Q: The target is a putative proline iminopeptidase from Penicillium, possibly a single domain of it.

Target sequence: MVEFVSINSAQLAYRLVGPENGPLIITLHGGRGFGDHKSDFKAYSPLSSSYRVLSFDFRGHGQSSRTEPFTFHQIVEDIEGLRKHFLGVDKPCIVCGGSFGGFLAQQYAITYPSCVSHLILRGTAPSHHRMCHGFNVLELPTRLSNFNLCAD

Starting minibinder: SSDIELEEITLEEFEAFYPFPAPVIPNQVIIKFDSDDPEADNTLVYVRKKDGKAFKGRAKIKDLEEILKKV

Predicted complex (target, then binder):
């Protein structure tokens, strides 16, 4: 069942399964501008026997509120807000993502390195090469900033 | 069963794995799957442990719990 939580003034739609005291996995969906949490929840929710699996729609996506700004920085702050809300301030979480969500997972892990214990990335080398060739973590914020400038 | 075999590789091979070739952050475990399909079988997986040693093997996404327990 989809639930809602207020994080950084946005209403974020999410699903959460697994043991209340289990290690937290936060899934970060792909589909920049059009994706949602559903495929990641299906893929990772089988881990709920041992892990608490949190899948959510980014602000401006799916069932989450269209609350500006839609900047890369704001989404990273939303991920941190979710970790603090569901896990508390003292424990690191596991983050996972593919495509657009994978680049956000990397940027979150760089911005909040003590808050991430495990970083799980999915992607195909040859076809993804055409979309992400030469891309590195240090360049990621600039490209996402250009995305959000178009949202003015 | 614990059937996942991980072969040690250099950090250079781990860092070069596409699509995420970016430098890795110390003190995090990083796991890279060479597939967009969450149901793919026998996918190449690359792992860097917290101590900086890197490994590769073949696994499915559903084997992730077993991988997480090993790292």
């Amino acid at each position: 069942m989809v639930e809602f939580v207020s994080i950084n003034s946005a209403q974020l739609a999410y699903r959460l399964v697994g043991p209340e005291n289990g290690p937290l996995i936060i899934t970060l969906h792909g589909g920049r501008g059009f994706g949602d949490h559903k495929s990641d929840f299906k893929a990772y929710s089988p881990l709920s026997s041992s892990y608490r699996v949190l899948s959510f729609d980014f602000r401006g996506h799916g069932q989450s509120s269209r609350t500006e700004p839609f900047t890369f920085h704001q989404i990273v702050e939303d991920i941190e807000g979710l970790r603090k809300h569901f896990l508390g301030v003292d424990k690191p979480c596991i983050v996972c993502g593919g495509s657009f969500g994978g680049f956000l997972a990397q940027q979150y892990a760089i911005t909040y390195p003590s808050c991430v214990s495990h970083l799980i990335l999915r992607g195909t080398a040859p076809s993804h090469h055409r979309m992400c060739h030469g891309f590195n973590v240090l360049e990621l914020p600039t490209r996402l900033s250009n995305f959000n400038l178009c949202a003015d | 069963s614990s059937d996942i075999e991980l072969e040690e590789i250099t950090l250079e091979e781990f860092e070069a794995f596409y699509p995420f070739p970016a430098p890795v952050i110390p003190n995090q475990v990083i796991i890279k799957f060479d597939s967009d399909d969450p149901e793919a079988d026998n996918t190449l997986v690359y792992v860097r442990k917290k101590d900086g040693k890197a490994f590769k093997g073949r696994a499915k996404i559903k084997d992730l719990e077993e991988i997480l327990k090993k790292v």

A: Every structure and binding effect described here is a computed prediction, not a measurement.

Q: What does A22L do to the binder?

A: The modelled interface is essentially unchanged. Binder A22 sits in a loop and only grazes target V137. Leucine offers more nonpolar surface but finds no steady partner, so the starting sequence remains the working design.

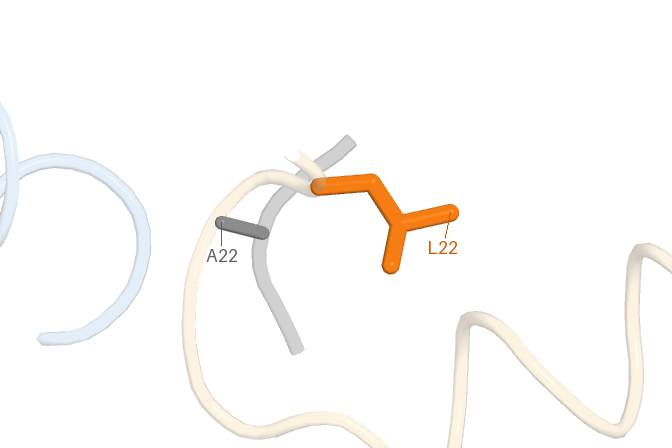
A22L is shown with the old binder laid onto the new pose, the old side chain gray and the new one orange; target residues, blue in close-ups, are too distant to appear. The close-ups each come from a single predicted structure, whose polar contacts are dashed; the discussion ignores those that don't recur across predictions.

Q: And a charge there, A22E?

A: Again the modelled interface holds level. The pose shifts, and glutamate rests against target I110 and hydrogen-bonds to target H133. New contacts need not bring a net gain, and alanine stays.

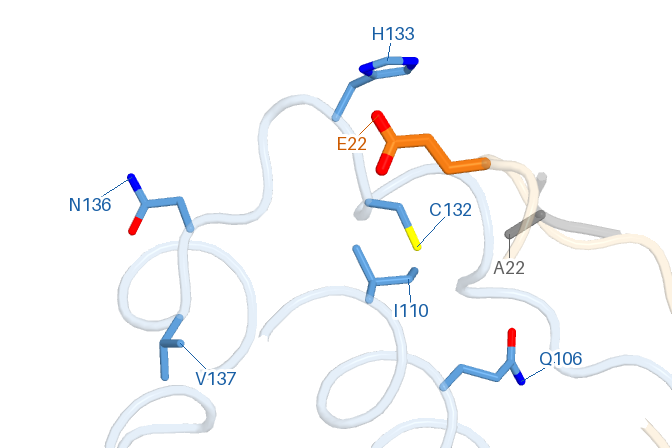
A22E is shown with target residues including I110, H133 and V137.

Q: How does the F33T mutant fare?

A: The modelled interface deteriorates. Binder F33 lies in the first strand, its ring against target I120 and R122 and its backbone hydrogen-bonded to target L121 and G123. Threonine keeps only the G123 bond, and the pose shifts. It is probably too small to replace the ring, and the change is dropped.

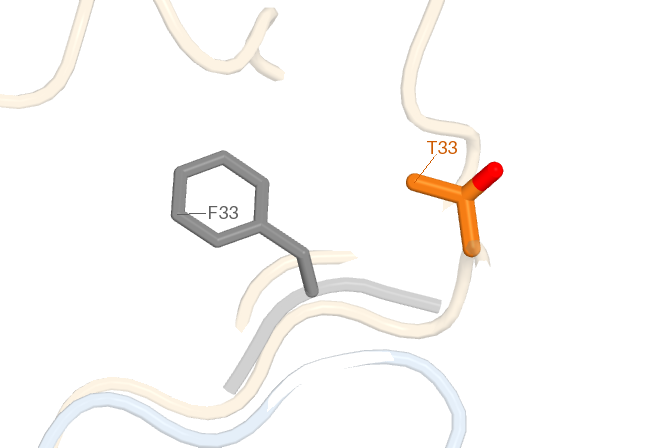
F33T is shown with the old binder laid onto the new pose and no target residue near enough to draw.

Q: What about F20Y?

A: It makes no real difference to the modelled interface. In a binder loop, F20 nestles among target G102, F103, Q106 and L121. Tyrosine, with its added hydroxyl, lies against target V137 instead. The loop seems able to settle in more than one way, and F20 stays.

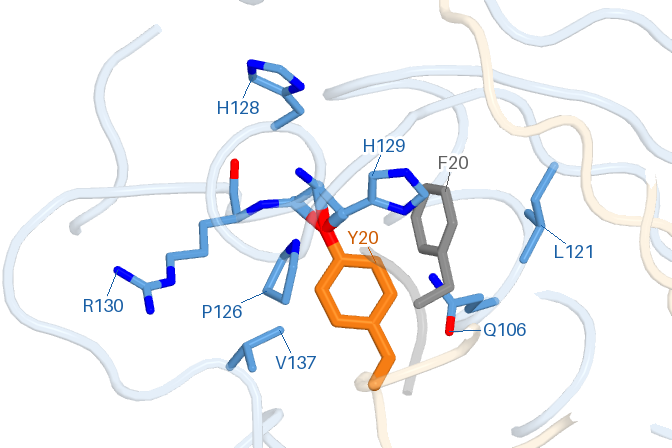
F20Y is shown with target residues including Q106, L121 and V137.

Q: Nearby, what happens with Y18Q?

A: The modelled interface neither improves nor deteriorates. The binder's loop tyrosine leans on target A125, while the more polar glutamine makes no lasting contact. That suggests the A125 contact contributes little here. The working design keeps Y18.

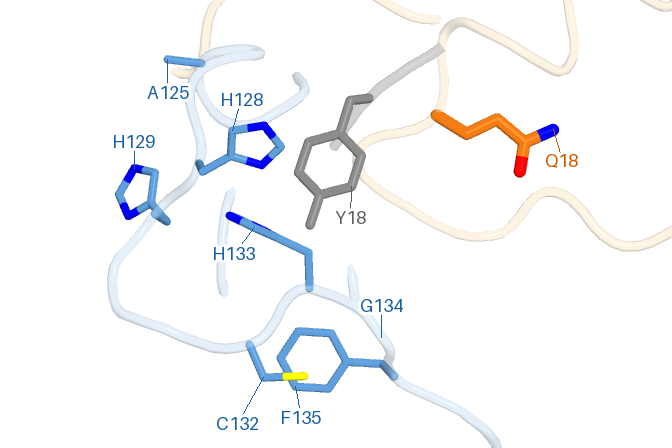
Y18Q is shown with target residues including A125, H128 and H129.

Q: What follows from F33K?

A: The modelled interface deteriorates sharply. The binder loses the ring's contacts with target I120 and R122, along with this position's backbone bonds to the target. Lysine also brings a positive charge close to R122, and the pose shifts. Repulsion on top of lost packing may explain why this fares worse than threonine. It is discarded.

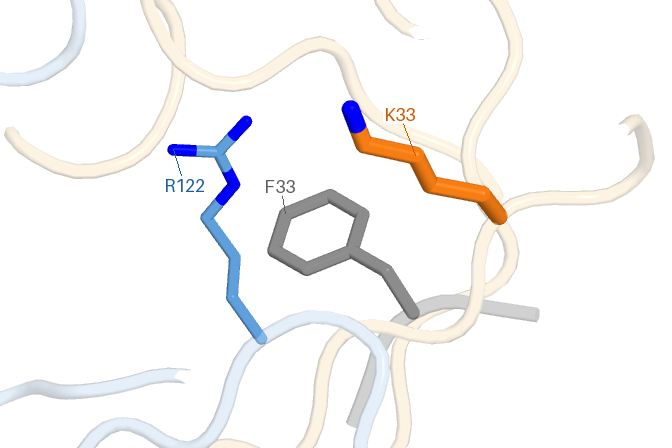
F33K is shown beside target R122, with the old binder laid onto the new pose.

Q: And D3N?

A: No appreciable change appears in the modelled interface. In this loop near the binder's N-terminus, neither aspartate nor its neutral counterpart holds a contact with the target. D3 stays.

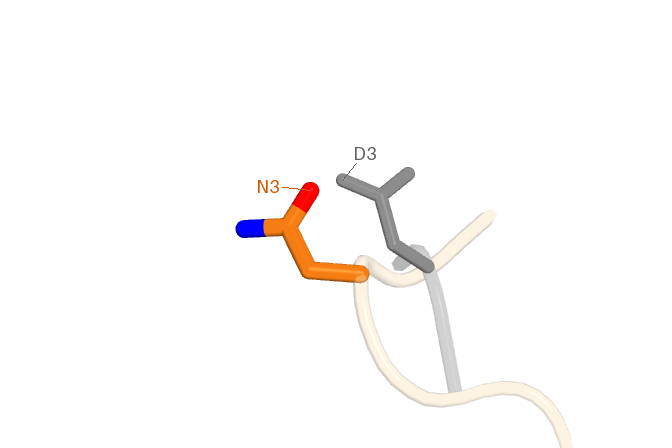
D3N is shown with no target residue near enough to draw.

Q: What does K32A do?

A: The modelled interface improves. This binder strand position only brushes target L121, as either lysine or alanine, so its own contacts don't explain the gain. The pose shifts: binder Y18 meets target P126, binder V24 meets target I110 and binder Q28 meets target S117. Meanwhile binder F20 leaves target Q106, and Q28 loses a bond to the backbone of target A109. Removing a long, charged side chain may let the binder seat differently. This mutant becomes the working design.

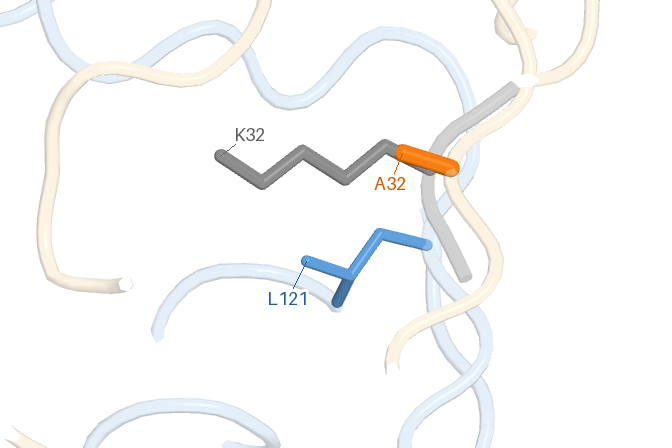
K32A is shown beside target L121.

Q: On that background, what about I25F?

A: With this change the modelled interface improves. Binder I25, in the loop before the first strand, touches target A109 and I110. Phenylalanine keeps both and also reaches target Q106 and L119, so the broader ring plausibly covers this largely nonpolar patch more fully. Elsewhere, binder Q28 gains a hydrogen bond to the backbone of target V116, and binder E65 gains one to target S49. The working design now carries I25F+K32A.

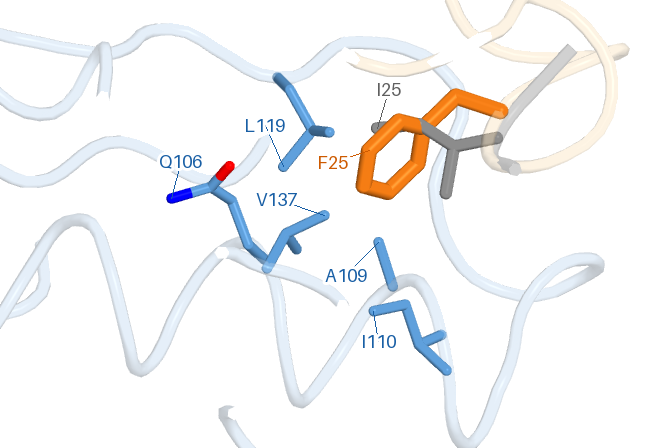
I25F is shown with target Q106, A109, I110, L119 and V137.

Q: How does F33W turn out?

A: Tryptophan makes the modelled interface deteriorate. Like phenylalanine, it lies against target I120 and R122 and keeps the backbone bonds to target L121 and G123, so the contacts don't account for the loss. The larger ring may fit less comfortably. F33 stays.

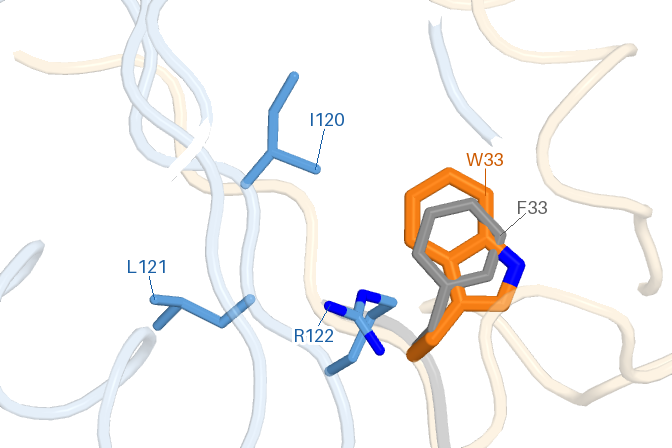
F33W is shown with target I120, L121 and R122.

Q: What is the effect of V24Y?

A: The modelled interface stays about where it is. The binder's loop valine touches target I110, whereas the longer tyrosine reaches target L138. Trading one nonpolar partner for another appears to be an even exchange, and V24 is retained.

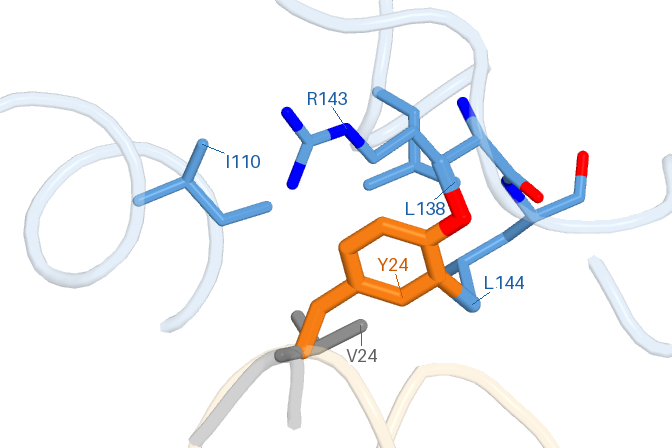
V24Y is shown with target residues including I110 and L138.

Q: And I61L?

A: This leaves the modelled interface much the same. In the binder's second helix, I61 sits against target Y44 and R122. Leucine keeps both and adds target A43, but other contacts slip, including binder F33 with target I120 and binder L68 with target I94. Either nonpolar shape seems acceptable, and I61 stays.

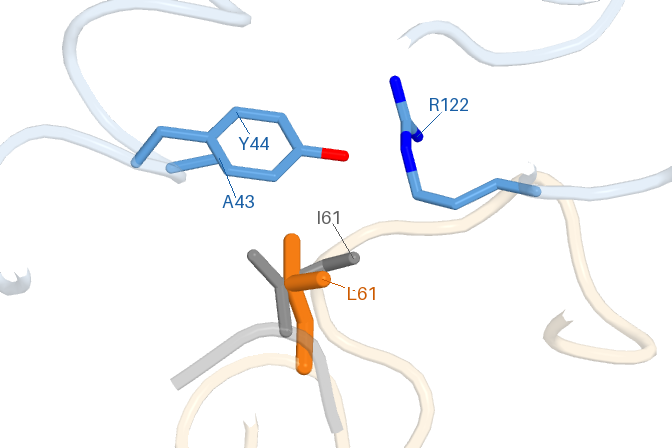
I61L is shown with target A43, Y44 and R122.

Q: What comes of K50R?

A: The modelled interface holds steady. Binder K50, in a loop, has no consistent target partner. Arginine keeps the charge and hydrogen-bonds to the backbone of target S117, but a bond from a flexible side chain may be worth little. It is not carried forward.

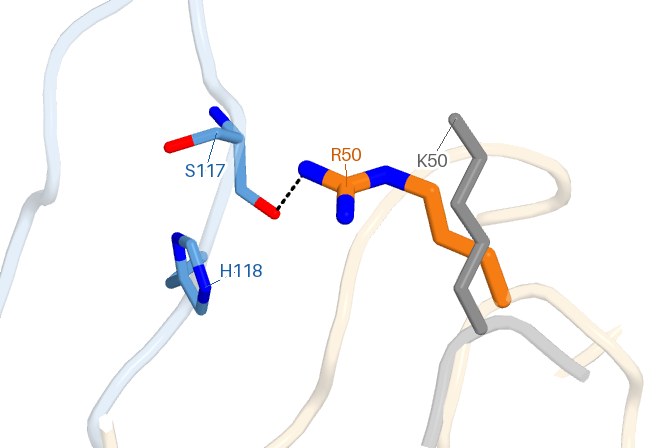
K50R is shown with target S117 and H118.

Q: What about N27P?

A: Here the modelled interface deteriorates. Binder N27 only skims target V116 and S117, and proline skims just S117. The losses fall on its loop neighbours: binder V24 leaves target I110, and binder F25 leaves target Q106 and A109. Proline's restricted backbone probably reshapes the loop, and a new salt bridge between binder D36 and target R122 does not compensate. N27 stays.

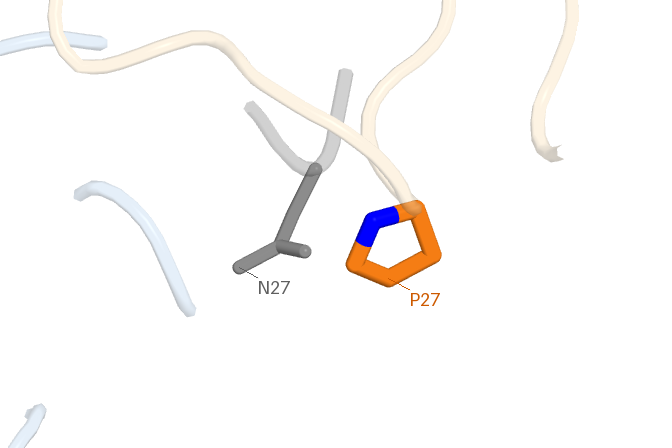
N27P is shown with no target residue near enough to draw.

Q: How does I31E fare?

A: The modelled interface deteriorates severely. Binder I31 pairs its backbone with target L119 and L121 and rests its side chain on target I120. Glutamate holds none of these contacts, and the binder takes a different pose. Burying a charge against this nonpolar strand is likely too costly, so I31 is kept.

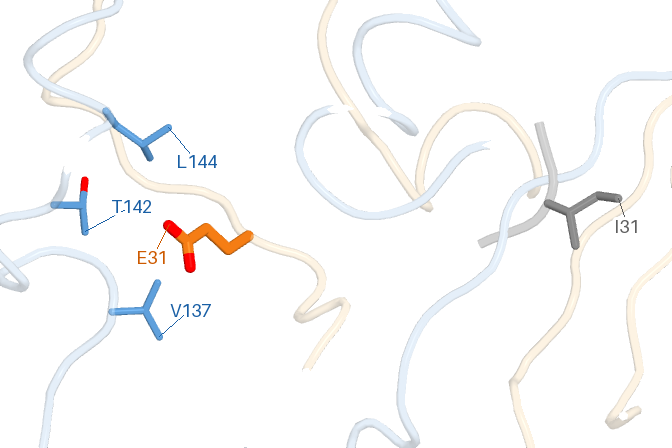
I31E is shown with target V137, T142 and L144, the old binder laid onto the new pose.

Q: And F33H?

A: The result is a modelled interface that deteriorates. Histidine preserves the backbone bonds to target L121 and G123 and the contact with target R122, but loses target I120. Taken with threonine, lysine and tryptophan, this suggests the site prefers a fully nonpolar ring of phenylalanine's size. The change is dropped.

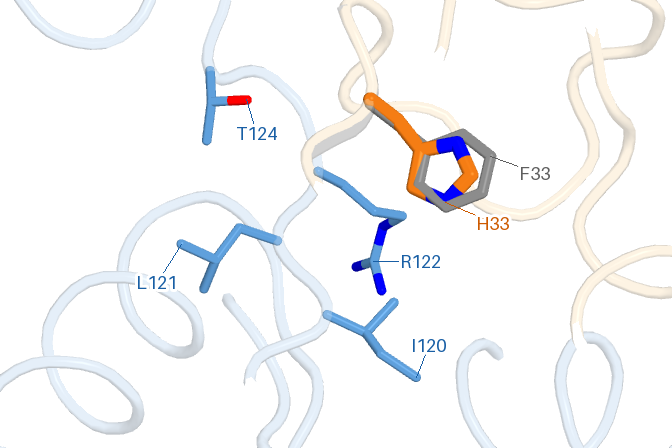
F33H is shown with target I120, L121, R122 and T124.

Q: Which design comes out best?

A: The one carrying I25F+K32A. Its modelled interface improves on the starting one and is predicted with confidence.

Final sequence: SSDIELEEITLEEFEAFYPFPAPVFPNQVIIAFDSDDPEADNTLVYVRKKDGKAFKGRAKIKDLEEILKKV

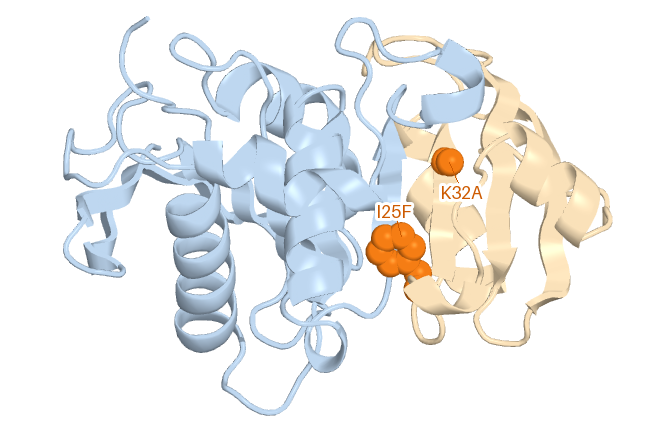
The final complex is shown with the target pale blue, the binder pale orange and the side chains changed by I25F+K32A as orange spheres.

Q: What does this target want from a binder?

A: The predictions favor a binder strand that pairs, through V29, I31, F33 and S35, with the target backbone from S117 to G123. Its side chains facing target I120 should be nonpolar, with isoleucine at 31 and phenylalanine at 33. Between them, alanine does better than lysine at 32. At binder position 25, an aromatic ring is favored for covering target Q106, A109, I110 and L119.

The binder's second helix adds nonpolar contacts from I61, L64 and L68 to target Y44, L47 and Y51, while binder E65 hydrogen-bonds to target S49 and S50. Of these, only position 61 is varied, and leucine serves as well as isoleucine. Binder positions 3, 18, 20, 22, 24 and 50 tolerate the changes tried without gaining from them.

The predictions argue against a negative charge at binder position 31, a positive charge at 33 beside target R122, smaller or larger replacements for F33, and proline at 27 in the loop that presents F25.